Design review of a minibinder against proteasome subunit beta

Target, proteasome subunit beta from Sanguibacter keddieii: TTIVAATFDGGVVVAGDRRATSGSMIAHREIEKVFAADEFSAVGIAGTAGLALELVRLFQLELEHYEKIEGTLLSLDGKANRLSTMIRGNLGLAMQGLAVVPLFAGFDLVERRGRIFSYDVTGGRYEELDHHSVGSGSVFARGALKKLWRPGLDAEAAVRVVVEALFDAADDDSATGGPDAVRQIWPVVATVSEAGYLRQGDDALESVVEDISLERTRQARSSRSRHGSLGGDLR

Starting binder, 71 residues: GEEEIREALEEILKALVRALGEYQRLRHKVKQAARRGVGGAQETLDKVEEIIAKIWRMREITSELLGIAFL

Predicted starting complex, target first:
Amino acid sequence: TTIVAATFDGGVVVAGDRRATSGSMIAHREIEKVFAADEFSAVGIAGTAGLALELVRLFQLELEHYEKIEGTLLSLDGKANRLSTMIRGNLGLAMQGLAVVPLFAGFDLVERRGRIFSYDVTGGRYEELDHHSVGSGSVFARGALKKLWRPGLDAEAAVRVVVEALFDAADDDSATGGPDAVRQIWPVVATVSEAGYLRQGDDALESVVEDISLERTRQARSSRSRHGSLGGDLR
Amino acid sequence: GEEEIREALEEILKALVRALGEYQRLRHKVKQAARRGVGGAQETLDKVEEIIAKIWRMREITSELLGIAFL
């Protein structure tokens, strides 16, 4: 599993791969790991599968219920705190080895920017400034995010950055699924902005993946041309 | 037997979760030090992030050996 988030001018993007494994085998090719928590926030999940999915469902219901009863949204910090409390409610199971670690991100309607929150297994809550990654592929995704992320990205550029991060994680982590054009399986990629939660469509993601593949092919050819010239060097 | 192996894997999974929690808390401290410009904090952060990802992978494999679904 690899879950990533990155900020951009006007919001935040969250993305996750589609693979679940059992031993060395792929158990599921199309599992979803990123969800709208509400209109202005998203949650990605990793860890013990049943507990992770249950946490997301209960979180969605809690935010919906609050909005219906109070007639207003929780602040983004309020939402992040509610998720922290839910993780602490699972502490007994976490200490038995059945821990869930969400990645939470959303659009702050007051500060008018995207924000990212990470959690520890005991419900400690931390804010991440620019980008973050979670899961078995997180070190590879982190490497890509550090290289590619820059202040001032627009939404389209940020989508490309997180798709590239998942591409790299899938290349090096057998537990992270890459894009699969044959089966039409793409990562879940969603932006959260002033316009709300917007899941990117398959056609847009296919185009992004094609552009990444073409760019990497050009780079590989250029690199081989400079380093691997064999008697064909013309002066 | 098989019961002894299962019990050992369950204890390993518990230990992995405790270790993960300690490294996540350490990561926060190291991030704060790096923001203050403390020398070596960034290199330490890179190592801590690598360790967290490795513990995550060990939890995944251990869960699979126990028949527990993992994302």

The binder began as two helices and a short tail. Its first helix ran from the target's Gln96 loop past Val121 to Leu129. The second faced target Val139, Arg142 and Lys146 and set binder Trp56 against a patch around target Val101 and Gly135, while the tail reached target Thr1. All structures and binding changes here came from computational modelling, and none was measured.

Step 1 swapped the binder's leucine 20 to valine, alanine 69 to methionine and phenylalanine 70 to leucine. The variant was predicted to bind much more weakly. Val20 hardly reached target Val121, and both binder Leu70 and Trp56 lacked the earlier contact with target Gly47. Met69 added a contact with target Ala27, but the lost hydrophobic cover may have mattered more.

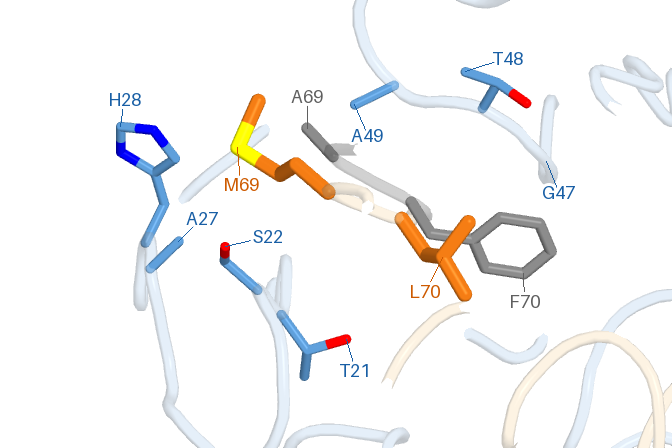
Alanine 69 to methionine and phenylalanine 70 to leucine near target Thr21, Ala27, Gly47 and Ala49, with old side chains gray, new ones orange and target residues blue. The close-ups each come from a single predicted structure, whose polar contacts are dashed; some don't hold up in repeat predictions, and the text doesn't count them.

Step 2 changed serine 63 to histidine, which was predicted to be helpful. The serine had made no lasting contact, whereas the longer histidine hydrogen-bonded to target Thr48. That bond apparently outweighed a few lost contacts nearby and the approach of binder Glu60 to the like-charged target Asp173. This design became the running best.

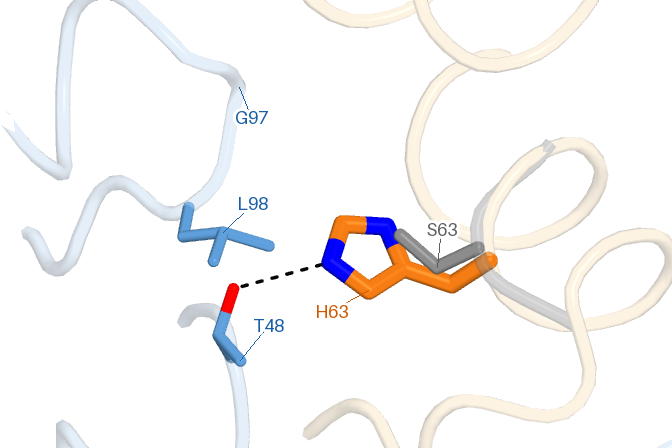
Serine 63 to histidine beside target Thr48, Gly97 and Leu98.

Step 3 combined arginine 35 to valine, histidine 63 to arginine and glutamate 64 to arginine. The set was predicted to be very harmful and was dropped. The model could not place this binder reliably, so its contacts were unknown. The replaced residues had met target Leu129, Thr48 and Gly23, respectively, and adjacent long, positive side chains may have fitted poorly near the latter two.

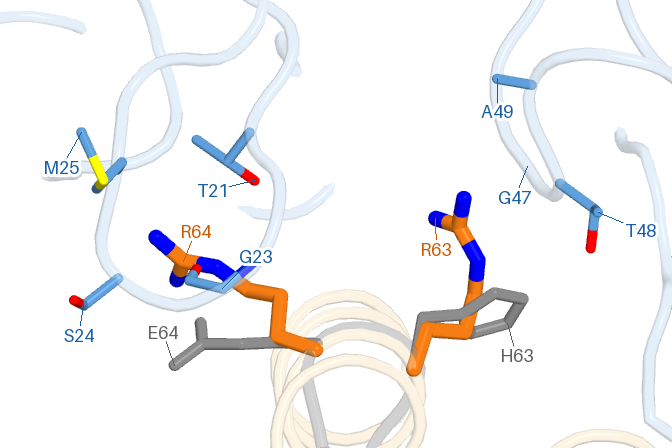
Histidine 63 to arginine and glutamate 64 to arginine, laid onto the earlier design's pose near target Thr21, Gly23 and Thr48.

In step 4, tryptophan 56 to phenylalanine was predicted to be harmless but no improvement, so the running best stood. The smaller ring kept target Ala46, Gly135 and Ser136 while giving up Gly47, Val101 and Val134. A single aromatic ring seemed sufficient for this patch.

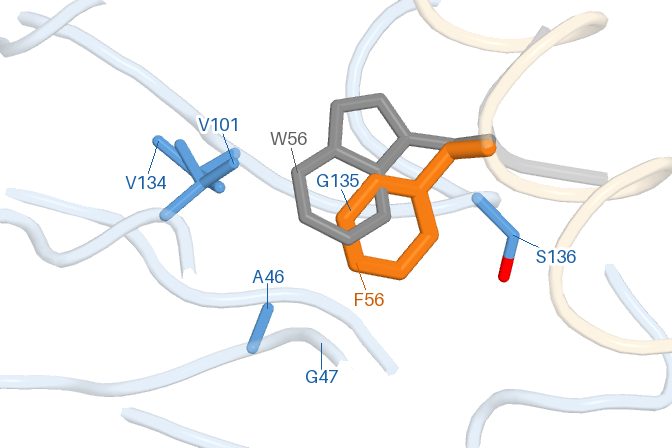
Tryptophan 56 to phenylalanine among target Ala46, Val101, Gly135 and Ser136.

Step 5 joined glutamate 22 to tyrosine, tryptophan 56 to phenylalanine and arginine 59 to methionine. Tighter binding was predicted, and all three were carried forward. Phe56 now reached target Val101 and Val134, and binder Val17 gained target Ala94. However, Met59 lost the arginine's hydrogen bond to the backbone of target Ala99, binder Arg25 lost its salt bridge to target Asp120, and Tyr22 made no steady contact. These changes did not clearly explain the gain.

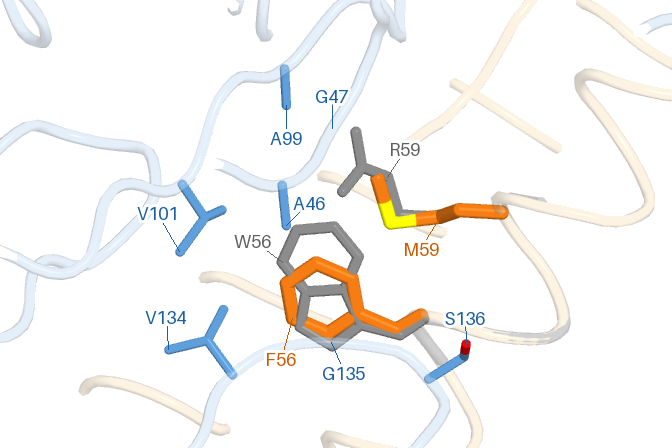
Tryptophan 56 to phenylalanine and arginine 59 to methionine near target Ala99, Val101 and Val134.

Step 6, lysine 54 to glutamine, left predicted binding about the same and was not kept. Neither side chain engaged the target, which probably explained why the charge mattered little.

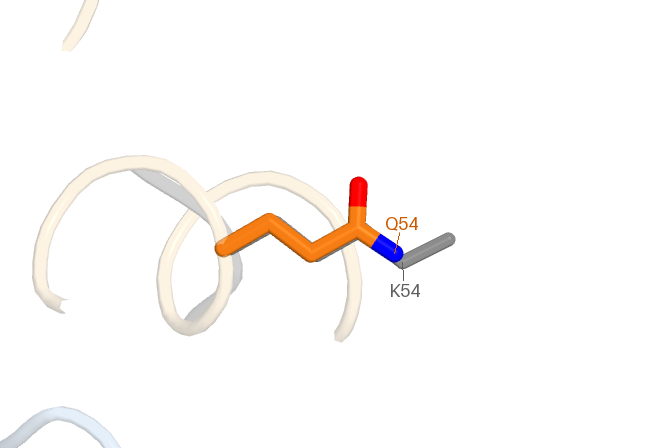
Lysine 54 to glutamine, with no target residue close enough to draw.

Step 7 took glutamate 50 to arginine, a swap predicted to be harmless. Arginine rested against target Val139, which the glutamate had only grazed, but this brought no evident benefit and Glu50 stayed.

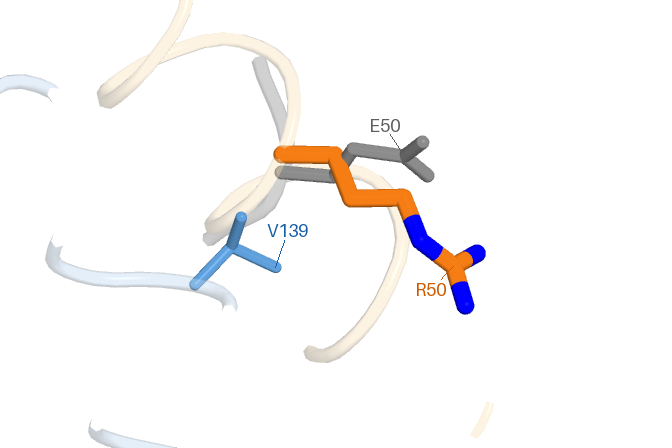
Glutamate 50 to arginine beside target Val139.

Step 8 swapped glycine 21 to arginine, phenylalanine 56 to isoleucine and glutamate 64 to lysine. This variant was predicted to bind more weakly and was set aside. Ile56 no longer reached target Val101 or Val134. Arg21 met target Val121 and Thr122, but binder Val17 lost target Ala94, Ala99 and Val121, as if the added bulk had lifted the helix. A hydrogen bond from Lys64 to target Thr21 evidently did not compensate.

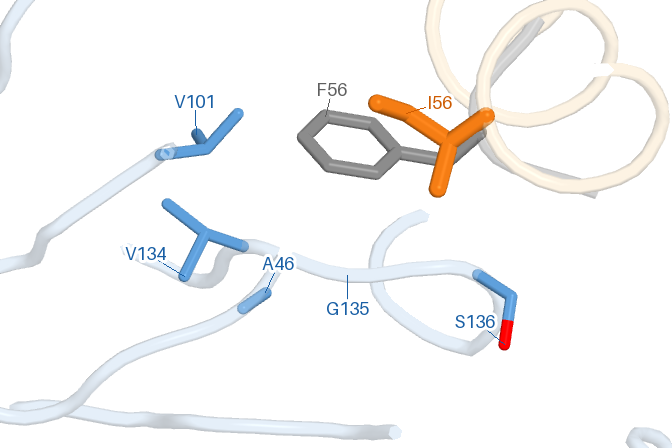
Phenylalanine 56 to isoleucine near target Val101, Val134, Gly135 and Ser136.

Step 9 brought lysine 14 to arginine, arginine 27 to glutamate, phenylalanine 56 to tryptophan and leucine 71 to phenylalanine. Together they were predicted to be harmful, leaving the running best unchanged. Arg14 added target Met95, Trp56 regained its broad footprint, and Phe71 touched more of its pocket, including target Ala20, Lys33 and Leu53. However, binder Asp46 lost its salt bridge to target Arg142, now lightly touched by Glu27. That loss, or crowding by Phe71, could have been responsible.

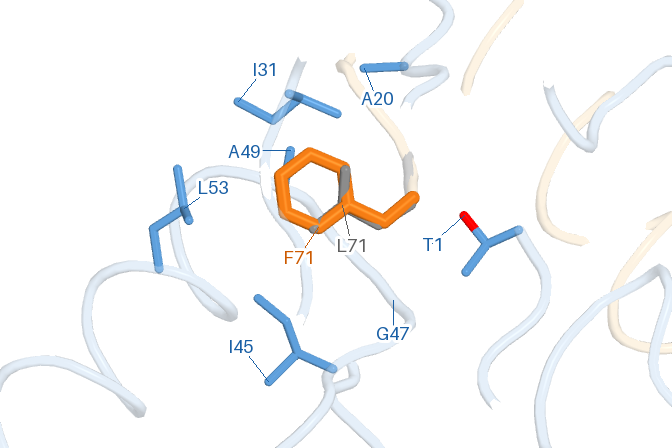
Leucine 71 to phenylalanine among target Thr1, Ala20, Ile31, Ile45 and Leu53.

Step 10 changed the binder's lysine 29 to arginine, glutamate 49 to alanine, glutamate 64 to aspartate and alanine 69 to proline. The result was predicted to bind more tightly and became the running best. The shorter Asp64 hydrogen-bonded to target Ser22 and the Gly23 backbone. Pro69 kept the backbone bond to target Ala49 and may have stiffened the tail. Binder Ala49 still touched target Arg142, without the former salt bridge, and Glu50 settled against target Val139. Arg29 stayed clear of the target. No swap could be credited individually.

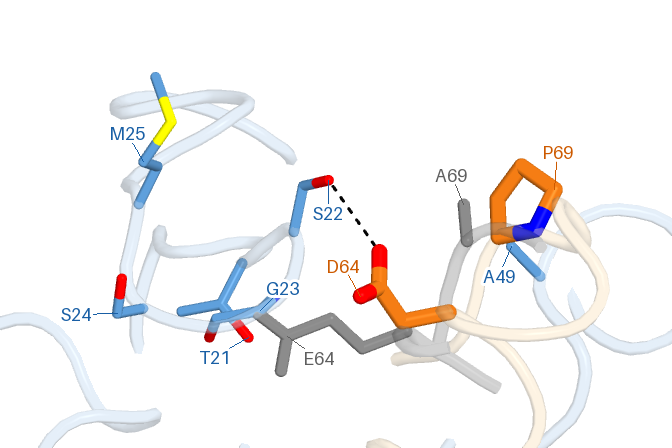
Glutamate 64 to aspartate and alanine 69 to proline near target Ser22, Gly23 and Ala49.

Step 11 tried the binder's alanine 49 to phenylalanine, alanine 53 to valine and glutamate 60 to leucine. The combination was predicted to be harmless, without a gain, and was not adopted. Phe49 added target Ser138 and Val139, and Val53 added target Ser136. Meanwhile, Leu60 could not hydrogen-bond to target Thr21, and binder Asp64 lost its bond to target Ser22. Gains and losses may have cancelled.

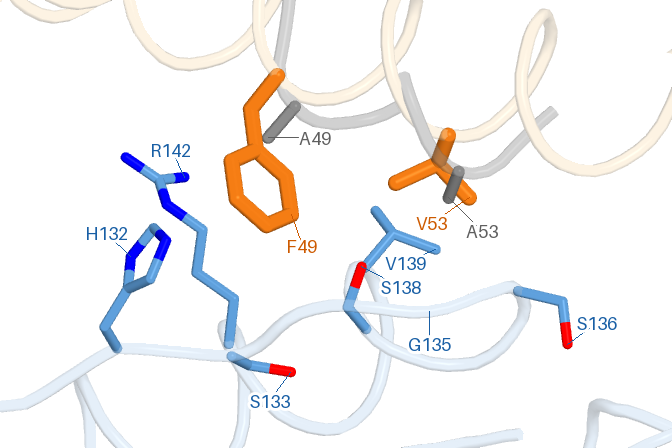
Alanine 49 to phenylalanine and alanine 53 to valine near target Ser136, Ser138, Val139 and Arg142.

In step 12, lysine 31 to arginine, arginine 35 to lysine and alanine 53 to leucine were predicted to weaken binding sharply, and were discarded. Arg31 preserved the salt bridge to target Glu128, but Lys35 lost target Leu129. Leu53 reached target Ser136, while binder Ala49, Glu50 and Phe56 lost target Arg142, Val139 and Val134, respectively. The leucine may have wedged the second helix away.

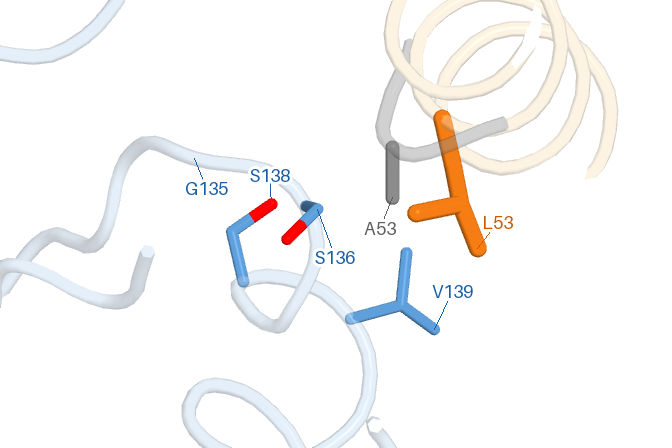
Alanine 53 to leucine beside target Ser136 and Val139.

Step 13, leucine 45 to methionine, made no real difference to predicted binding, and the leucine remained. Both side chains merely brushed target Arg142, suggesting a position at the edge of the interface.

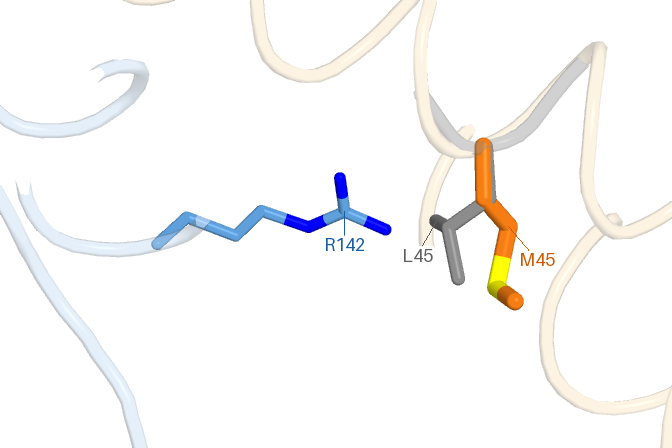
Leucine 45 to methionine beside target Arg142.

Step 14 swapped alanine 53 to glutamate, which was predicted to be harmful and was not retained. Glu53 touched target Ser136 as well as Val139, but binder Phe56 lost target Val134 and Ser136, and binder Leu71 lost target Ile31. Taken with the valine and leucine variants, this suggested limited room at position 53, and a charge probably also sat badly against Val139.

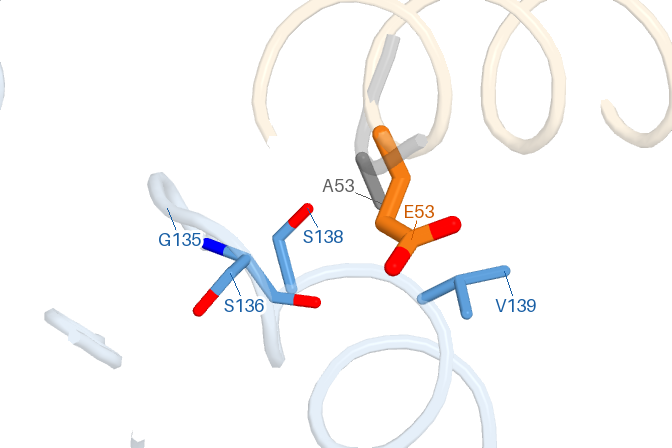
Alanine 53 to glutamate beside target Ser136 and Val139.

Step 15 revisited glutamate 50 to arginine on the newer running best, where it was again predicted to be harmless and was not kept. Either residue leaned on target Val139, presumably through its carbon chain, so the sign of the charge seemed unimportant.

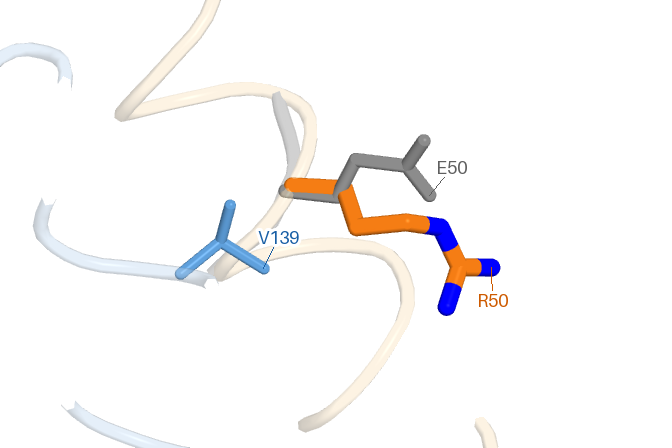
Glutamate 50 to arginine next to target Val139.

The best design overall came from step 10 and included the swaps from steps 2 and 5. It had a confidently modelled interface and was predicted to bind much more tightly than the start.

Final binder: GEEEIREALEEILKALVRALGYYQRLRHRVKQAARRGVGGAQETLDKVAEIIAKIFRMMEITHDLLGIPFL

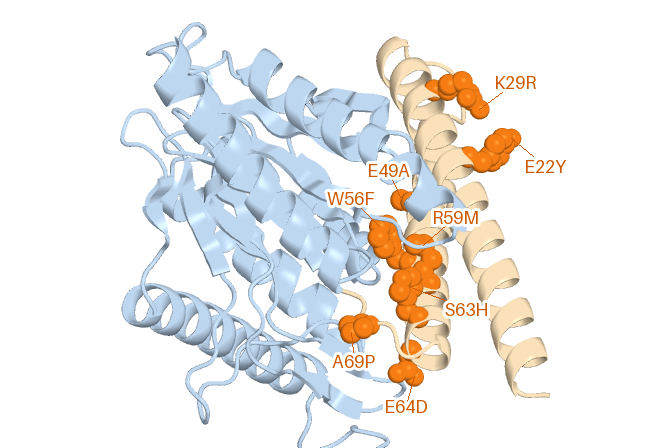
The whole final complex, with the target pale blue, the binder pale orange and side chains that differ from the start as orange spheres.

For this target, the predictions favored an aromatic ring at binder position 56, against target Val101 and Val134 to Ser136, and a small residue at 53, facing target Val139. The clearest single gain was binder His63, bonded to target Thr48. The best design also set acidic Glu60 and Asp64 against target Thr21 to Gly23, with a Pro69, Phe70 and Leu71 tail reaching target Ala49, Gly47 and Thr1. It retained hydrophobic Val17 and Leu20 near target Val121, Gln24 bonded to the target backbone there, Arg35 against target Leu129, and salt bridges from Lys31 to target Glu128 and from Asp46 to target Arg142 and Lys146.

Binder positions 45, 50 and 54 tolerated the swaps tried. The predictions argued directly against glutamate at 53. More tentatively, because they appeared only alongside other swaps, they disfavored leucine at 53, isoleucine at 56, bulk at 21 or 71, positive residues at 64, arginine at 63, and smaller replacements for Leu20, Arg35 or Phe70.